The target is a TIGR02453 family protein from Hyphomicrobiales.

Target sequence: MSGFPKQTFEFLAGIAAHNEKAWFDANRPLYEAGYVEPGKAFVAEIGPKLKAISPEVQFDPKVNGSISRINRDIRFSKDKRPYKQHLALWFWHGDKRGWDRPGFYVHIEAERVFLGTGMYGFDKETLDSFRQSIIHPRSGKALVAAVAAVKAKGAYNIGEKTRKLMPRGFETDPDRAEFLLYEGLTAGIELPASAAAQADFAEVCLEHFANTAPITHWLIAEVAG

Starting minibinder sequence: SKELQSALEDKLPRLDDEFMIAGPNIWFASRDTKSSKAEAERRRDEAIALWRILLDRMVEVKAVLRPVRIANKLAAGEEPSADN

Predicted starting complex, target first:
Amino acid sequence: MSGFPKQTFEFLAGIAAHNEKAWFDANRPLYEAGYVEPGKAFVAEIGPKLKAISPEVQFDPKVNGSISRINRDIRFSKDKRPYKQHLALWFWHGDKRGWDRPGFYVHIEAERVFLGTGMYGFDKETLDSFRQSIIHPRSGKALVAAVAAVKAKGAYNIGEKTRKLMPRGFETDPDRAEFLLYEGLTAGIELPASAAAQADFAEVCLEHFANTAPITHWLIAEVAG
Amino acid sequence: SKELQSALEDKLPRLDDEFMIAGPNIWFASRDTKSSKAEAERRRDEAIALWRILLDRMVEVKAVLRPVRIANKLAAGEEPSADN
Repeated sequence: MSGFPKQTFEFLAGIAAHNEKAWFDANRPLYEAGYVEPGKAFVAEIGPKLKAISPEVQFDPKVNGSISRINRDIRFSKDKRPYKQHLALWFWHGDKRGWDRPGFYVHIEAERVFLGTGMYGFDKETLDSFRQSIIHPRSGKALVAAVAAVKAKGAYNIGEKTRKLMPRGFETDPDRAEFLLYEGLTAGIELPASAAAQADFAEVCLEHFANTAPITHWLIAEVAG
Repeated sequence: SKELQSALEDKLPRLDDEFMIAGPNIWFASRDTKSSKAEAERRRDEAIALWRILLDRMVEVKAVLRPVRIANKLAAGEEPSADN
């Protein structure tokens, strides 16, 4: 069965309500049964199937591989809670997991699911490549087409515009000029938490990833591939 | 050294995990209908600020890691591969 077990939602609700070491230590069996083991099983199921959508995709069914660590790095945040309150799965391109190539993202909270594809942030070199590809006549039109293809398949959010001022030295047609205000490029959708409990959840994720893959394919081909 | 390479390679997954939540947090704050508009906007601005800090740190780590990988491969008599 590809759905996440009740222990997943019990753990995520529990850690959200009691985000402290004492609770986590007392509930390690629930963490193992609800987070680690189902995460491994889900990655092992969906990872090989995801290659039909993106042949070079990488995955690793382990914690600190495709499965995010439960501990937070709180050094830079006002929020000092020690644990994440979500189960996160990453499928990447390139030799090692990282932010510098496109990927697919599964995010489960006690009350919601988020699926995402693309790149959340560009370093300086990648941002320049992204902007050059936007203004290039062929690559820029391909971006417009990729975004249109994604939007035709569902209510996907294309995000995120994080700048207020247009970068100097870049001009292009109005159909894509707003992407010059982006510092990453993603397509995403929110689902109810109950979706992750269903037997067809892996297939639901694959359908959404297929529908949003034109964004990831454009990024691979034109920006960071 | 290989010890330096290993230490740097351990940093990236931790930063990446935090960066991944920072991105969705911007997305969630932008679409929050339960909070007041002012509260949602403040959370969005905080999420963007954190996201930029984390990105800067990941870029710094990667910038140091790349030449360390190349130097270690050359010292071992290997050719650098997929790293460019």

All structures and binding outcomes here are computational predictions, and none has been measured.

Step 1. In the binder's first helix, Trp27 rests against target Phe114, Asn157 and Glu190. What does mutating tryptophan 27 to tyrosine do?

Result: The modelled interaction gets stronger, and this variant becomes the current lead. Tyr27 still meets target Phe114 and Asn157 but leaves Glu190, while binder Arg31 loses its salt bridge to target Glu160. The smaller ring may fit more easily, though the contacts do not explain the gain.

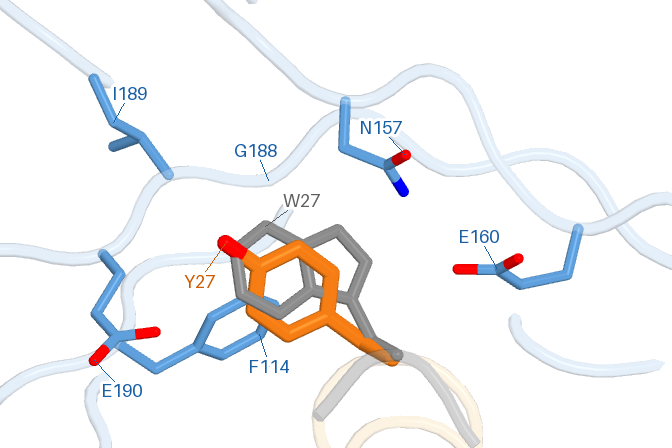
Tryptophan 27 to tyrosine, with the old side chain gray, the new one orange, and target residues including Phe114, Asn157 and Glu190 blue. The close-ups each come from a single predicted structure, whose polar contacts are dashed; the text counts only contacts that most of the models share.

Step 2. Binder Glu18, in the first helix, lies against target Arg72 and Asp73 and hydrogen bonds to the Asp73 backbone. How does glutamate 18 to histidine fare?

Result: The mutation is computed to be unfavorable and is dropped. His18 keeps the contacts with target Asp73 but loses Arg72, and binder Phe19 and Met20 come away from target Tyr120. A negative charge probably suits this spot near target Arg72 and Lys84.

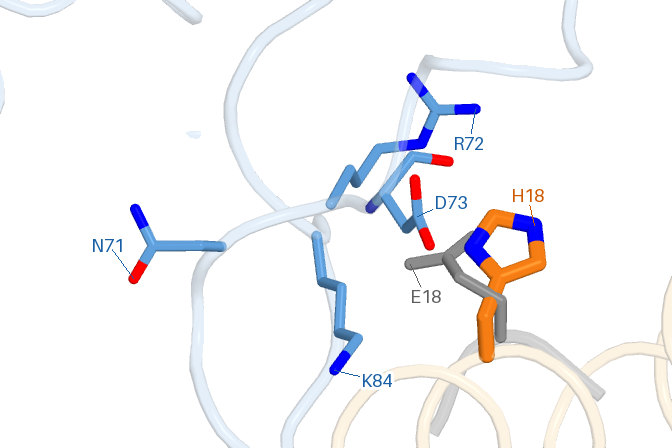
Glutamate 18 to histidine, beside target Arg72, Asp73 and Lys84.

Step 3. In the second helix, binder Arg44 forms a salt bridge with target Glu160 and a hydrogen bond to the Lys161 backbone. What follows from changing arginine 44 to proline?

Result: The modelled interaction gets far weaker, so the lead stands. No reliable binding arrangement is predicted. Proline lacks the backbone amide hydrogen that a helix uses, and it likely distorts this one.

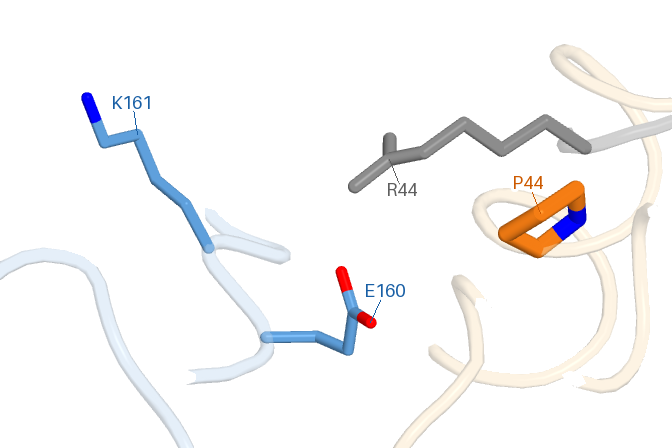
Arginine 44 to proline, overlaid on the lead's pose near target Glu160 and Lys161.

Step 4. Given those same links to target Glu160 and Lys161, what about arginine 44 to asparagine?

Result: Predicted binding is about unchanged, and the lead keeps arginine. Asn44 makes no lasting contact with the target. The arginine's bonds therefore seem dispensable, which points to the backbone as the source of proline's cost.

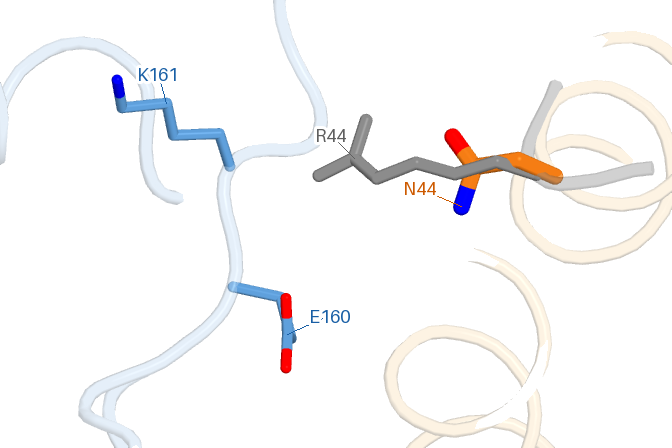
Arginine 44 to asparagine, with target Glu160 and Lys161.

Step 5. Binder Met20 reaches from the first helix to target Trp90 and Tyr120. How does methionine 20 to phenylalanine compare?

Result: The two are roughly level by the score, and Met20 stays. Phe20 touches target Trp90 but not Tyr120, while binder Glu18 gains a salt bridge to target Arg72. Either hydrophobic side chain appears acceptable on this aromatic surface.

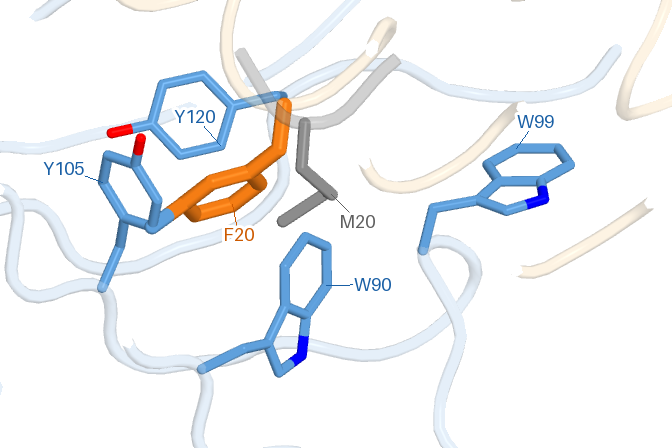
Methionine 20 to phenylalanine, among target Trp90, Trp99, Tyr105 and Tyr120.

Step 6. Leu15, in the binder's first helix, only grazes target Arg75 and Phe76. What is the effect of leucine 15 to proline?

Result: It is computed to be highly unfavorable and is discarded. The binder can no longer be placed with confidence. Since leucine makes so little contact, the likely cause is disruption of a helix that carries much of the interface.

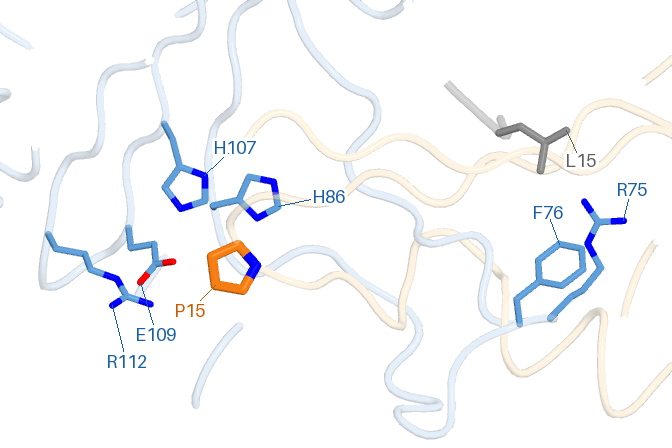
Leucine 15 to proline, superimposed on the lead's pose, with target residues including Arg75 and Phe76.

Step 7. Binder Glu46, in the second helix, pairs with target Lys78 in a salt bridge. What happens on shortening glutamate 46 to aspartate?

Result: The modelled interaction holds about steady, and the lead is unchanged. Asp46 retains the salt bridge, presumably because the flexible lysine can reach either acid.

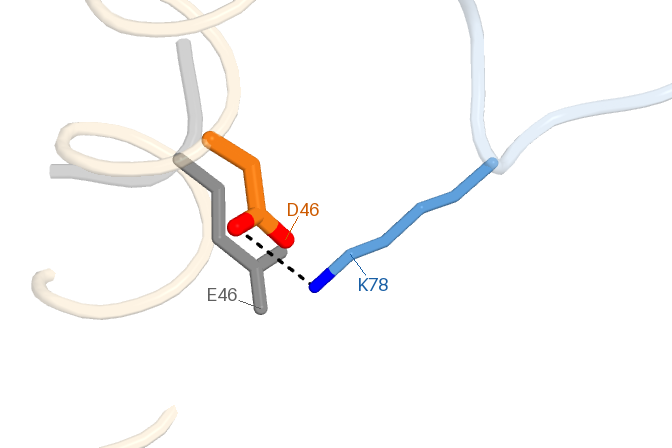
Glutamate 46 to aspartate, opposite target Lys78.

Step 8. In the first helix, binder Ile21 sits against target His86. Where does isoleucine 21 to histidine leave the design?

Result: The mutation is computed to be about neutral and is not kept. His21 maintains that contact and adds a hydrogen bond to target Arg72. Losses elsewhere may offset this, including the bond from binder Asp17 to the backbone of target Arg69.

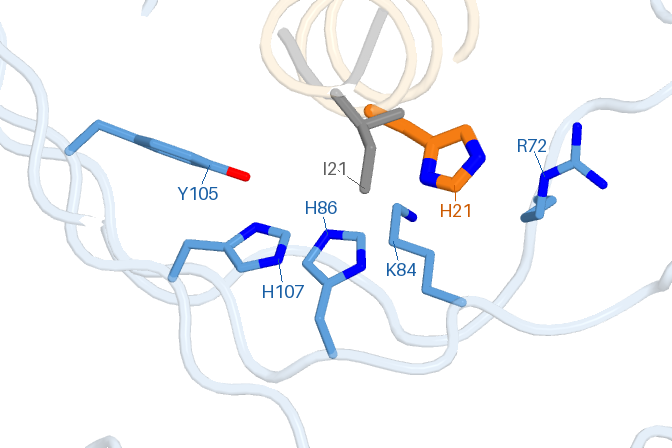
Isoleucine 21 to histidine, near target Arg72, Lys84 and His86.

Step 9. Binder Phe28, in the first helix, contacts target His107, Arg112 and Phe114. What comes of phenylalanine 28 to tyrosine?

Result: Predicted binding hardly moves, so Phe28 remains. Tyr28 stays against target Arg112 and hydrogen bonds to Glu190, but leaves His107 and Phe114. The polar gain may balance the lost ring packing.

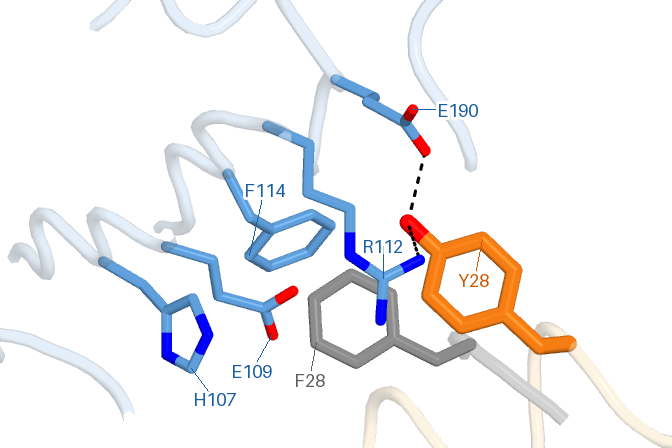
Phenylalanine 28 to tyrosine, with target His107, Arg112, Phe114 and Glu190.

Step 10. The lead still has Ile21 against target His86. How does isoleucine 21 to lysine perform?

Result: This variant is far inferior by the score and is set aside, with no dependable model of its complex. Because histidine is tolerated here, polarity alone is an unlikely cause. Lysine's positive charge may be repelled by nearby target Arg72 and Lys84.

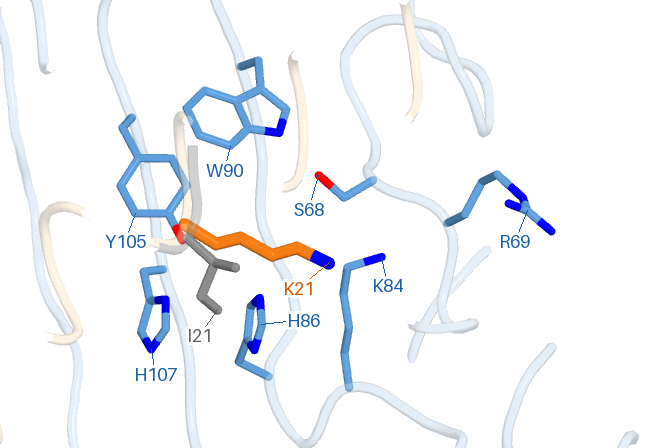
Isoleucine 21 to lysine, overlaid on the lead's pose near target Arg69, Lys84 and His86.

Step 11. Binder Arg44 still bonds to target Glu160 and the Lys161 backbone. What does arginine 44 to lysine do?

Result: The modelled interaction is much the same, and arginine stays. Lys44 only brushes target Glu160, which binder Ser30 and Arg31 now engage. As with asparagine, the side chain seems to matter little provided the helix is preserved.

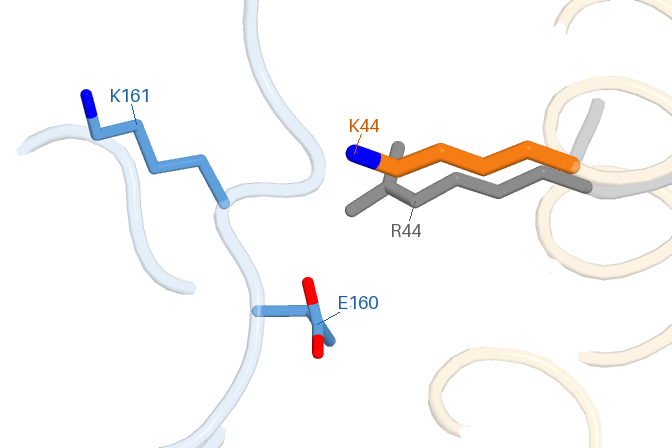
Arginine 44 to lysine, beside target Glu160 and Lys161.

Step 12. In the first helix, binder Asp16 forms a salt bridge with target Arg97 and touches Gly98. How does aspartate 16 to phenylalanine fare?

Result: The mutation is computed to be favorable and joins Tyr27 in the current lead. Phe16 nestles against target Trp90, Arg97, Gly98 and Trp99, while binder Leu15 and Arg57 gain contact with target Phe76. Covering the tryptophans with a nonpolar ring probably outweighs the lost salt bridge.

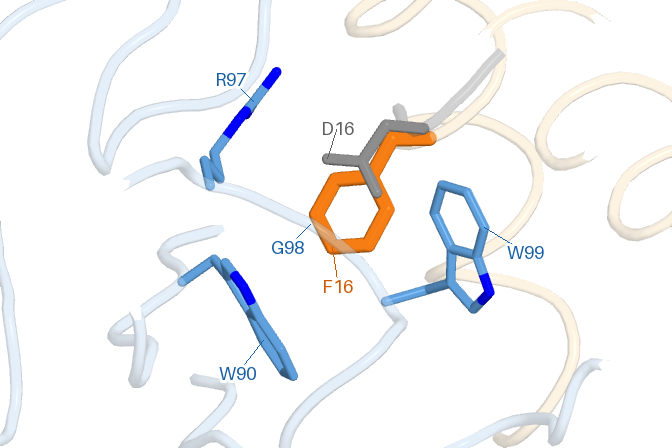
Aspartate 16 to phenylalanine, among target Trp90, Arg97, Gly98 and Trp99.

Step 13. Binder Gly23, in the first helix, is just within reach of target Tyr120. What follows from glycine 23 to tryptophan?

Result: The modelled interaction becomes much weaker, and the lead keeps glycine. The prediction settles on no trustworthy pose. There is probably too little room beside target Tyr120 for such a large side chain.

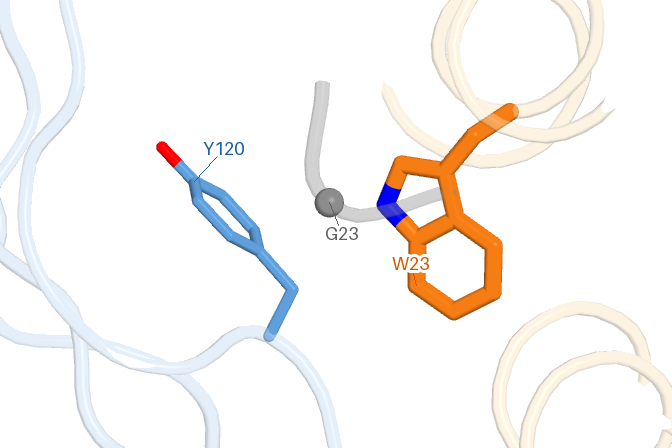
Glycine 23 to tryptophan, superimposed on the lead's pose beside target Tyr120.

Step 14. With Phe16 in the lead, binder Phe28 touches target Arg112 and Phe114. How does phenylalanine 28 to tyrosine behave in this setting?

Result: It is again computed to be about neutral and is not adopted. Tyr28 contacts only target Arg112, without the earlier bond to Glu190. The position seems to accept either ring, whether or not the hydroxyl finds a partner.

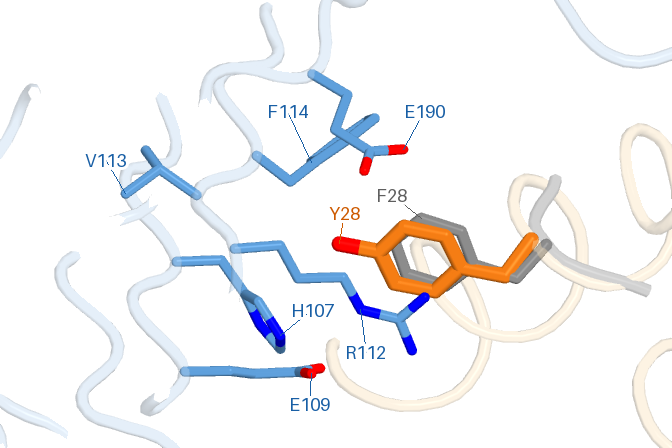
Phenylalanine 28 to tyrosine, near target Arg112, Phe114 and Glu190.

Step 15. Binder Pro13, in the first helix, lies against target Asn64. What is the effect of proline 13 to asparagine?

Result: The variant is superior by the score and becomes the current lead. Asn13 hydrogen bonds to target Arg97. Binder Arg14 gains a salt bridge to target Asp73, and the backbone of binder Met20 bonds to target Tyr105, although binder Asp17 loses contact with target Ser68 and Arg69. The gain may come from the new bonds, from relieving the helix of a proline, or from both.

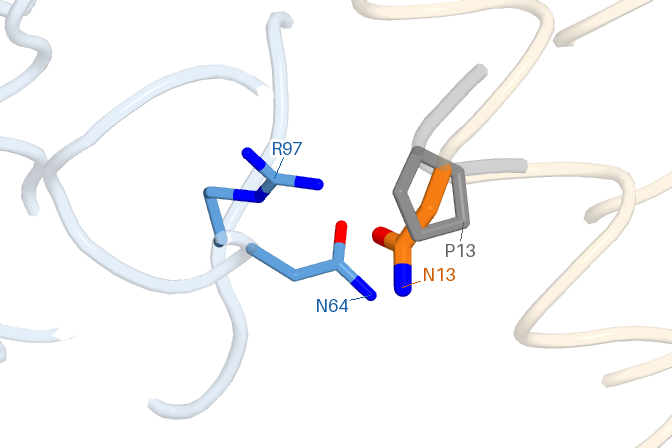
Proline 13 to asparagine, with target Asn64 and Arg97.

The best design overall carries Asn13, Phe16 and Tyr27, and its modelled interaction is far stronger than that of the start.

Final sequence: SKELQSALEDKLNRLFDEFMIAGPNIYFASRDTKSSKAEAERRRDEAIALWRILLDRMVEVKAVLRPVRIANKLAAGEEPSADN

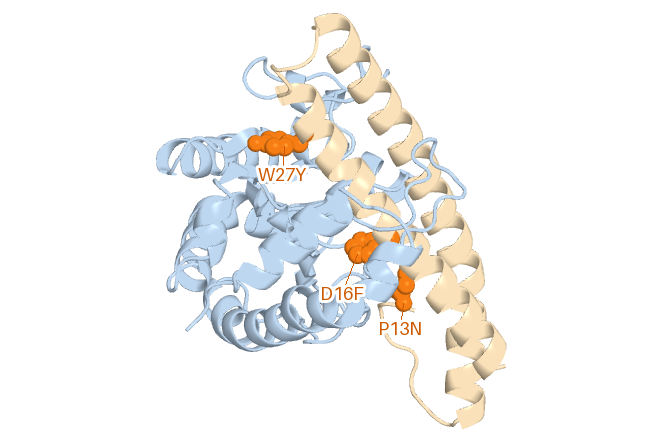
The whole final complex, with the target pale blue, the binder pale orange, and side chains that differ from the start as orange spheres.

The predictions favor a binder whose helices cover this target's aromatic surface with nonpolar side chains. On the first helix, they prefer phenylalanine at 16 against target Trp90 and Trp99, and tyrosine over tryptophan at 27 against target Phe114. Among polar positions, they favor asparagine over proline at 13, facing target Arg97, and glutamate over histidine at 18, facing target Arg72. Binder position 20 accepts methionine or phenylalanine, 21 isoleucine or histidine, and 28 phenylalanine or tyrosine.

On the second helix, position 44 tolerates arginine, lysine or asparagine, and either acid serves at 46. Binder Trp51 meets target Tyr120, binder Leu50, Ile53 and Leu54 cover target Phe76, and binder Leu55 and Met58 lie on target Trp99, though no mutation tests these contacts. The predictions most strongly disfavor proline at helical positions 15 and 44, lysine at 21, and the bulk of tryptophan in place of Gly23.